Side-chain replacements in a minibinder against a translation elongation factor-like protein

The target is a translation elongation factor-like protein, or one domain of it: MAPDQPIGKITHFYSHLGVGIIALTTSLKVGDSIHVKGHTTDFTQEVKSLQLNHQDVNAGKKGDEIGVKLDQKVRHGDTVSLVTA

The starting minibinder is: MSKAEKLKELLKELKKELKKLKKENPEPPPEVGAFQGDITNIIKDVELYIKYGGKEVHRINALDDIKEALKVAKKISKKIEKVLKKIYKVLEQ

This is the structural model for those sequences.
Amino acid sequence: MAPDQPIGKITHFYSHLGVGIIALTTSLKVGDSIHVKGHTTDFTQEVKSLQLNHQDVNAGKKGDEIGVKLDQKVRHGDTVSLVTA
Amino acid sequence: MSKAEKLKELLKELKKELKKLKKENPEPPPEVGAFQGDITNIIKDVELYIKYGGKEVHRINALDDIKEALKVAKKISKKIEKVLKKIYKVLEQ
């Protein structure tokens, strides 16, 4: 079984909005499942919405700082991986 | 001194204390590692607040993050706790 593919790290979390900013190292699209892991963070969720430059988008690419609505609190430096079934 | 100038001074102190905490805890227990990440996020909240001229979204986010971090700050770093309380007071004005 292949390990989950790393896609970036959390660079900021807007706790009031539940939005985390991911500095992407590869692509991410609406519908993907992600695993967020850090010191006290460990959960998986489906990506239901993405924002780039305060606008809804369907995908982000390497080098984007993409906003993702997250189900749980995340912290700066948490790793984000694509969950491959 | 302006609100922005007060905040910049307090961030300088907070960054100094965070660096010290990281140096003292290079392989931190989970709670301490999470706290280091929380403090880093707060620094960015306040920097965004200053950068965008005090926009309310950045103020609210900073206040929420500080309030949460204060729940554990005293047992991890009393110095960081004190700086966070000062930042909170400036932001809530």

All structures and outcomes here come from computation, not measurement.

The first trial makes the replacement N61R in the starting design, the initial baseline. Binder N61 hydrogen-bonds to the target backbone at F13, S15 and H16. Once N61R is adopted, the binder is predicted to bind far more loosely. No reliable complex emerges; arginine is probably too long for this site.

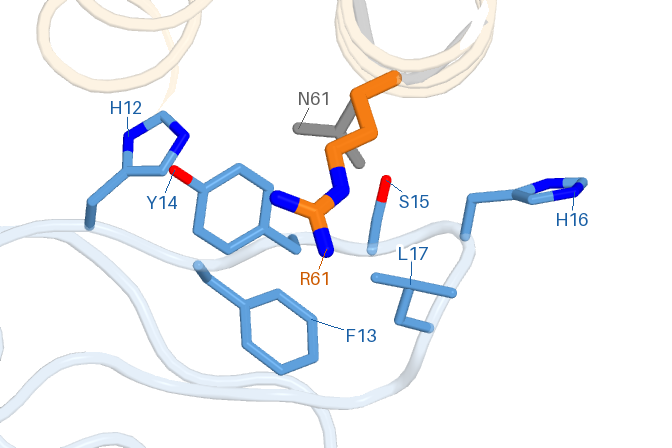
N61R overlaid on the earlier pose near target F13, S15 and H16, with the old side chain gray, the new orange and target residues blue. Throughout, dashed lines are the polar contacts of just the one model drawn; only those that persist from model to model count as bonds in the text.

Trial 2 combines G37Y/N41Q/D64Q/D65T. Binder G37 grazes target H76, while N41, D64 and D65 form hydrogen bonds to target H12, F13, S15 and H16. Following these replacements, the target is expected to be bound far worse than by the baseline. The binder cannot be placed with confidence, and either crowding or disrupted hydrogen bonds could be responsible.

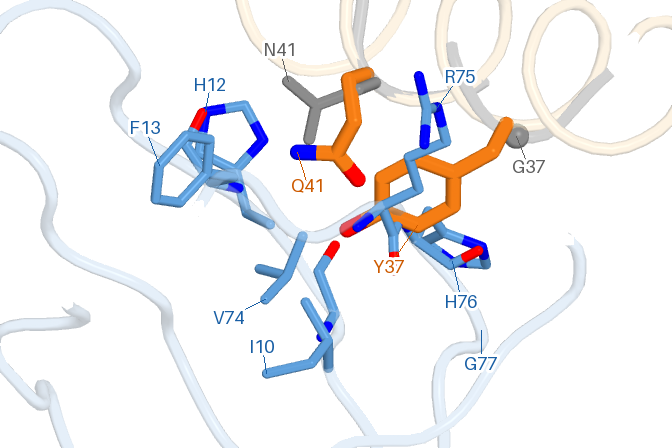
G37Y/N41Q overlaid on the earlier pose near target H12, F13 and H76.

Trial 3, L48T, replaces a leucine resting against target H12 and Y14. The variant's affinity is estimated to be lower than the baseline's. Its pose is uncertain, but a small, polar threonine presumably covers these rings poorly.

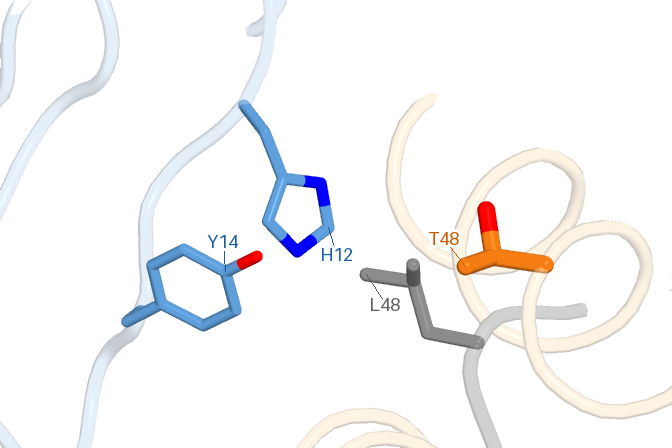
L48T beside target H12 and Y14.

Trial 4 pairs A34E/N41L. Binder A34 lies against target T40 and R75, and N41 hydrogen-bonds to target H12 and the F13 backbone. With the binder so modified, its predicted affinity falls sharply. No dependable pose results. Leucine cannot make asparagine's side-chain hydrogen bonds, though either replacement may contribute.

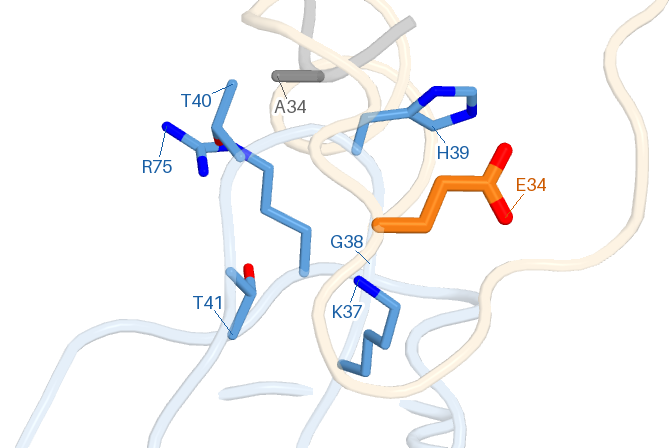
A34E overlaid on the earlier pose near target T40 and R75.

Trial 5, A34D/L48F, changes the alanine beside target T40 and R75 and the leucine on target H12 and Y14. Following A34D/L48F, the modelled complex is more stable, and the variant becomes the baseline. Binder D34 hydrogen-bonds to target T40 and forms a salt bridge with R75, while F48 contacts target H12. Charge pairing is a plausible source of the gain, but its share cannot be separated from the phenylalanine's.

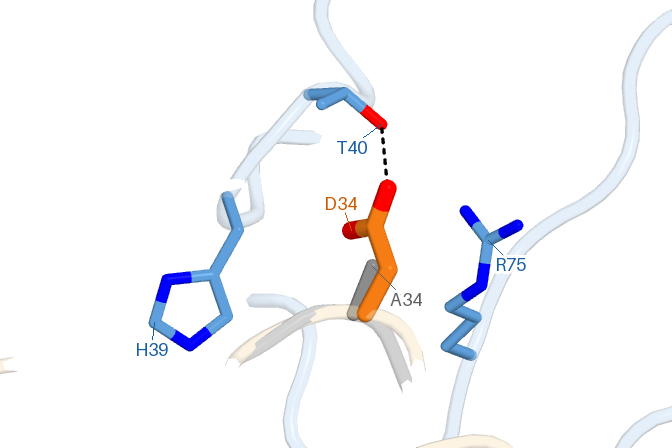
A34D beside target H39, T40 and R75.

Trial 6 introduces G37A/T40I/V57F/H58F. Binder G37 and T40 lie by target H76, V57 has no lasting contact, and H58 rests on target Y14. With this variant adopted, the binder is predicted to bind more tightly, and all four replacements are carried forward. A37 now meets target R75, I40 meets target H76, and F57 reaches target Y14 and L17, while F58 only brushes Y14. Added nonpolar contact probably outweighs losses such as binder N61's bond to the target F13 backbone.

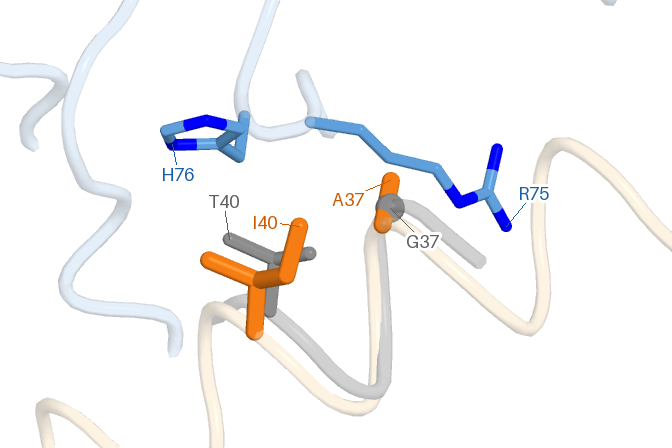
G37A/T40I beside target R75 and H76.

Trial 7 tests D34R/F48L/F58I/I60R. Binder D34 pairs with target R75, while the other three lie along target H12, Y14 and H16. After these replacements, the target is expected to be bound much worse than by the baseline. R34 puts a positive charge beside target R75, and binder D38 loses its salt bridge to target K73. Repulsion is a likely contributor, although it is not tested alone.

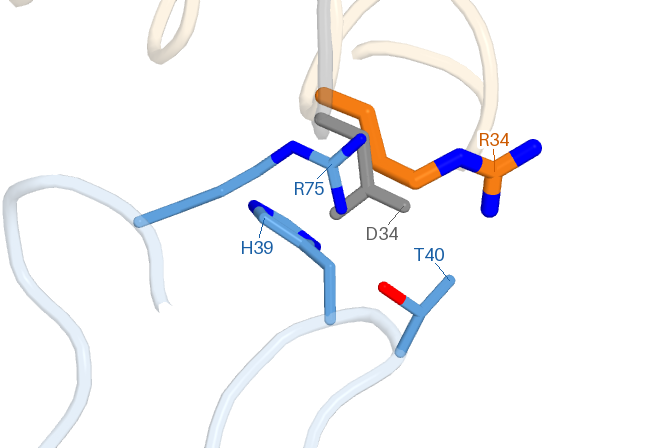
D34R beside target H39, T40 and R75.

Trial 8, I40L, exchanges the isoleucine against target H76 for its isomer. The variant's affinity is estimated to be far below the baseline's. Leucine still touches H76, so the contacts do not explain the loss.

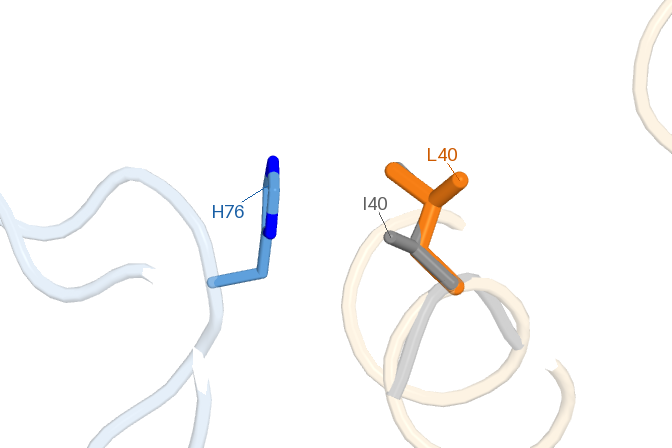
I40L beside target H76.

Trial 9, I40N, replaces the same neighbor of target H76 with a polar amide. Through this change, computed affinity drops steeply. N40 keeps the contact, while binder K44 trades its bond to the target T11 backbone for contact with H12. Since leucine also fares poorly, the site may prefer isoleucine's shape, branched close to the backbone, over mere hydrophobicity.

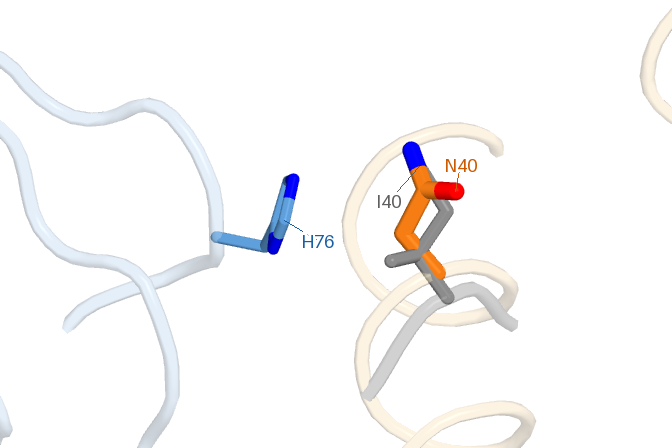
I40N beside target H76.

Trial 10, N61E, changes the asparagine that touches target Y14 and hydrogen-bonds to S15 and the H16 backbone. Following N61E, the complex is predicted to be more stable, making this the new baseline. E61 preserves those interactions and adds packing and a hydrogen bond with the target H16 side chain, although binder D65 loses its bond to target S15. A carboxylate probably suits this loop because both oxygens can accept hydrogen bonds from its backbone and side chains.

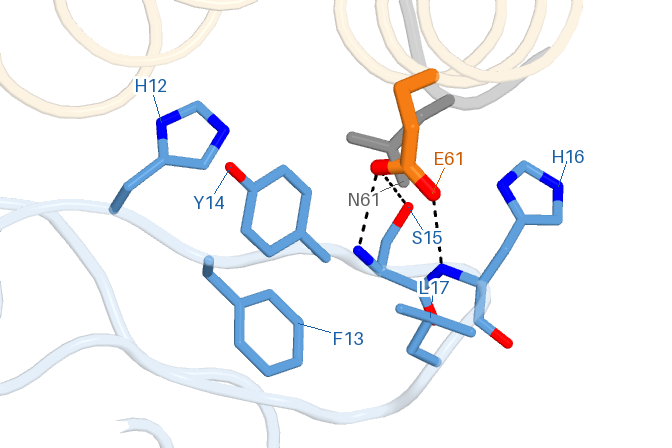
N61E beside target Y14, S15 and H16.

Trial 11, F57Y, adds a hydroxyl to the ring lying on target Y14 and L17. Once F57Y is in place, modelled binding is looser. Tyrosine retains both contacts, leaving the cause unclear; its hydroxyl may be poorly accommodated beside this nonpolar patch.

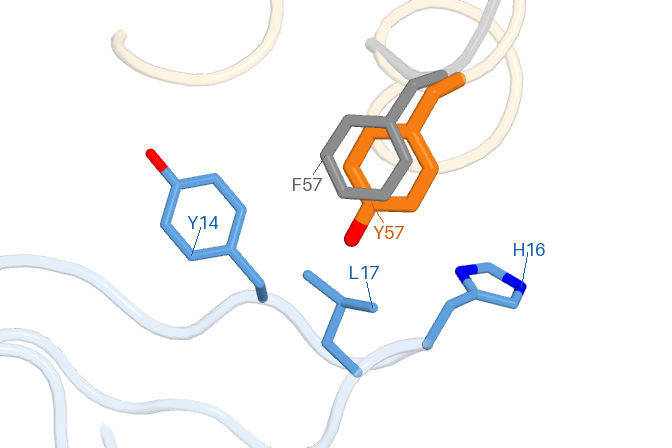
F57Y beside target Y14, H16 and L17.

Trial 12 combines G33E/D34E/F57E/I60K. Binder G33 grazes target H39, D34 pairs with target R75, F57 covers target Y14 and L17, and I60 meets target H16. Following these changes, the target is predicted to be held far less well than by the baseline. E33 gains a hydrogen bond to target H39, but E34 lacks the salt bridge and E57 makes no sustained contact. These losses plausibly dominate, and they suggest that keeping a charge need not preserve its pairing.

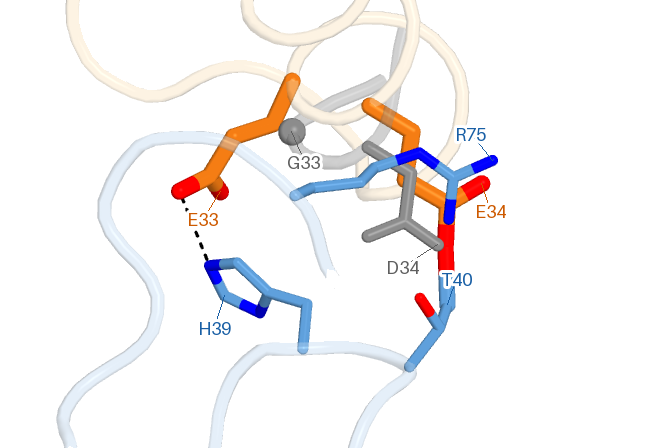
G33E/D34E beside target H39, T40 and R75.

Trial 13 makes P30L/G33S/F48L/E61Y. Binder P30 and G33 sit by target H39, F48 covers target H12 and Y14, and E61 bonds to target S15 and H16. The variant's estimated affinity is much lower than the baseline's. No trustworthy pose is available; tyrosine may fit the carboxylate's site badly, but the other replacements could also matter.

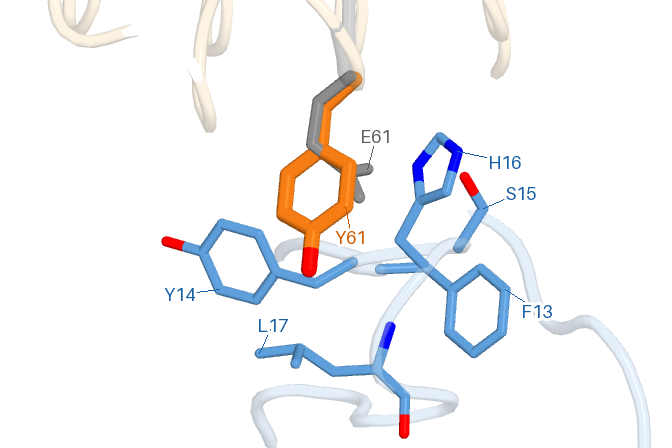
E61Y overlaid on the earlier pose near target Y14, S15 and H16.

Trial 14, D65Y, replaces an aspartate that now only skims target S15. With this modification, the binder's predicted affinity falls. Y65 hydrogen-bonds to the target F13 backbone, but the salt bridge between binder D38 and target K73 disappears. The new bond may not repay that loss.

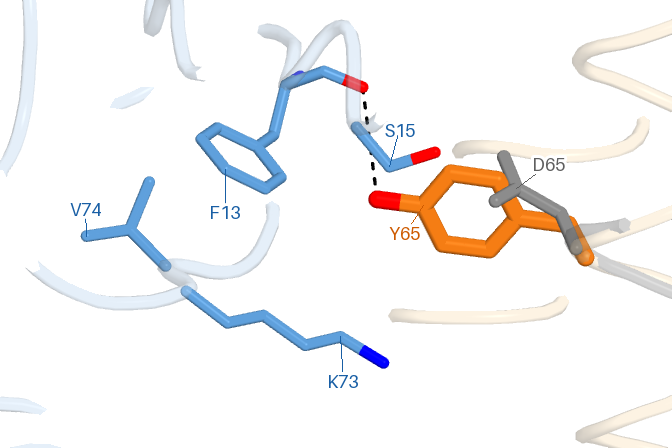
D65Y beside target F13, S15 and K73.

Trial 15, F57I, puts a branched aliphatic side chain in place of the ring on target Y14 and L17. Following F57I, the computed complex is less stable. I57 has no persistent target contact, and binder E61 loses its bond to the target H16 side chain. Isoleucine apparently lacks the ring's reach.

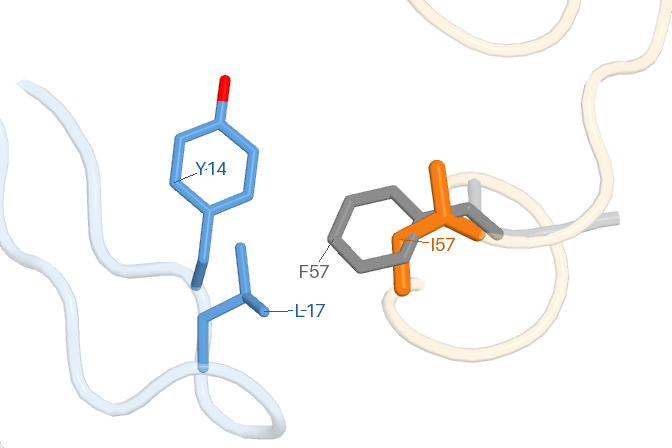
F57I beside target Y14 and L17.

Trial 16, F57I/E61H, changes that same ring together with the glutamate bonded to target S15 and H16. Once both are adopted, the binder is expected to bind far more loosely than the baseline. I57 again falls short of the target, while H61 touches target Y14, H16 and L17 but hydrogen-bonds only to the H16 backbone. The drop exceeds that of F57I alone, suggesting that packing cannot replace glutamate's hydrogen bonds.

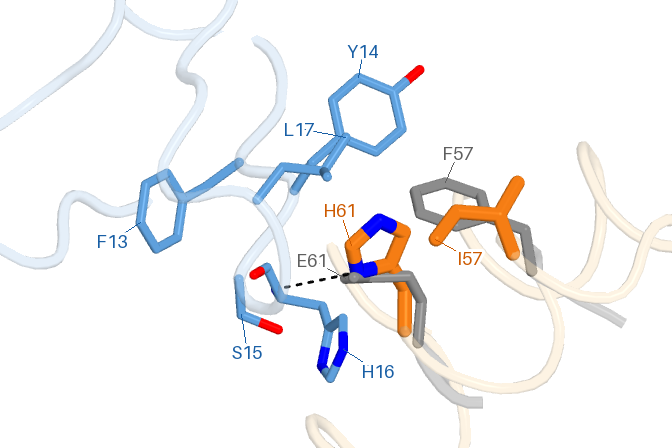
F57I/E61H beside target Y14, S15, H16 and L17.

Trial 17, P30Q/F57V, alters the proline against target H39 and the phenylalanine against target Y14 and L17. Following P30Q/F57V, the target is predicted to be bound far worse than by the baseline. Q30 still meets target H39, but V57 has no stable contact and binder D38 loses its pairing with target K73. Losing the ring probably contributes, though a cost from P30Q cannot be excluded.

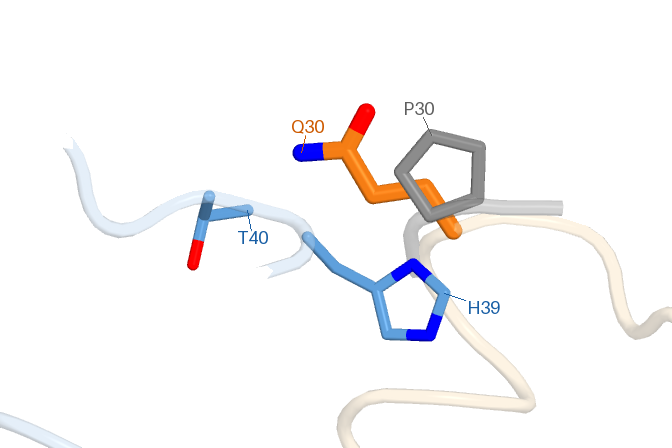
P30Q beside target H39 and T40.

The best design is the baseline from trial 10, which carries A34D/G37A/T40I/L48F/V57F/H58F/N61E and is predicted to bind far better than the start: MSKAEKLKELLKELKKELKKLKKENPEPPPEVGDFQADIINIIKDVEFYIKYGGKEFFRIEALDDIKEALKVAKKISKKIEKVLKKIYKVLEQ

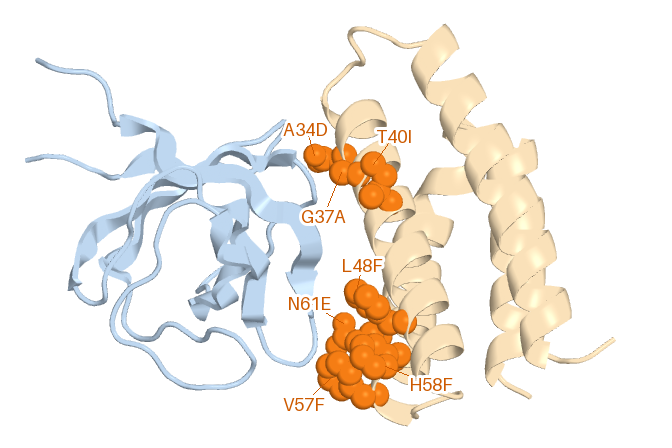
The final complex, with the target pale blue, the binder pale orange and side chains that differ from the start as orange spheres.

Against this target, the predictions favor two binder helices that combine acidic groups with well-fitted nonpolar side chains. On one helix, aspartates at 34 and 38 face target R75 and K73, alanine at 37 lies against target R75 and H76, and isoleucine at 40 rests on H76. Binder N41 and D45 hydrogen-bond to target H12, and a large hydrophobic residue at 48 covers target H12 and Y14. On the other helix, phenylalanine at 57 spans target Y14 and L17, while glutamate at 61 bonds to target S15 and H16, flanked by binder I60 and D64.

Single replacements give the clearest support for binder I40, F57 and E61. The predictions disfavor leucine or asparagine at 40, threonine at 48, a smaller or hydroxylated side chain at 57, arginine or histidine at 61, and tyrosine at 65. Less directly, they argue against placing positive charge beside target R75 or replacing binder N41.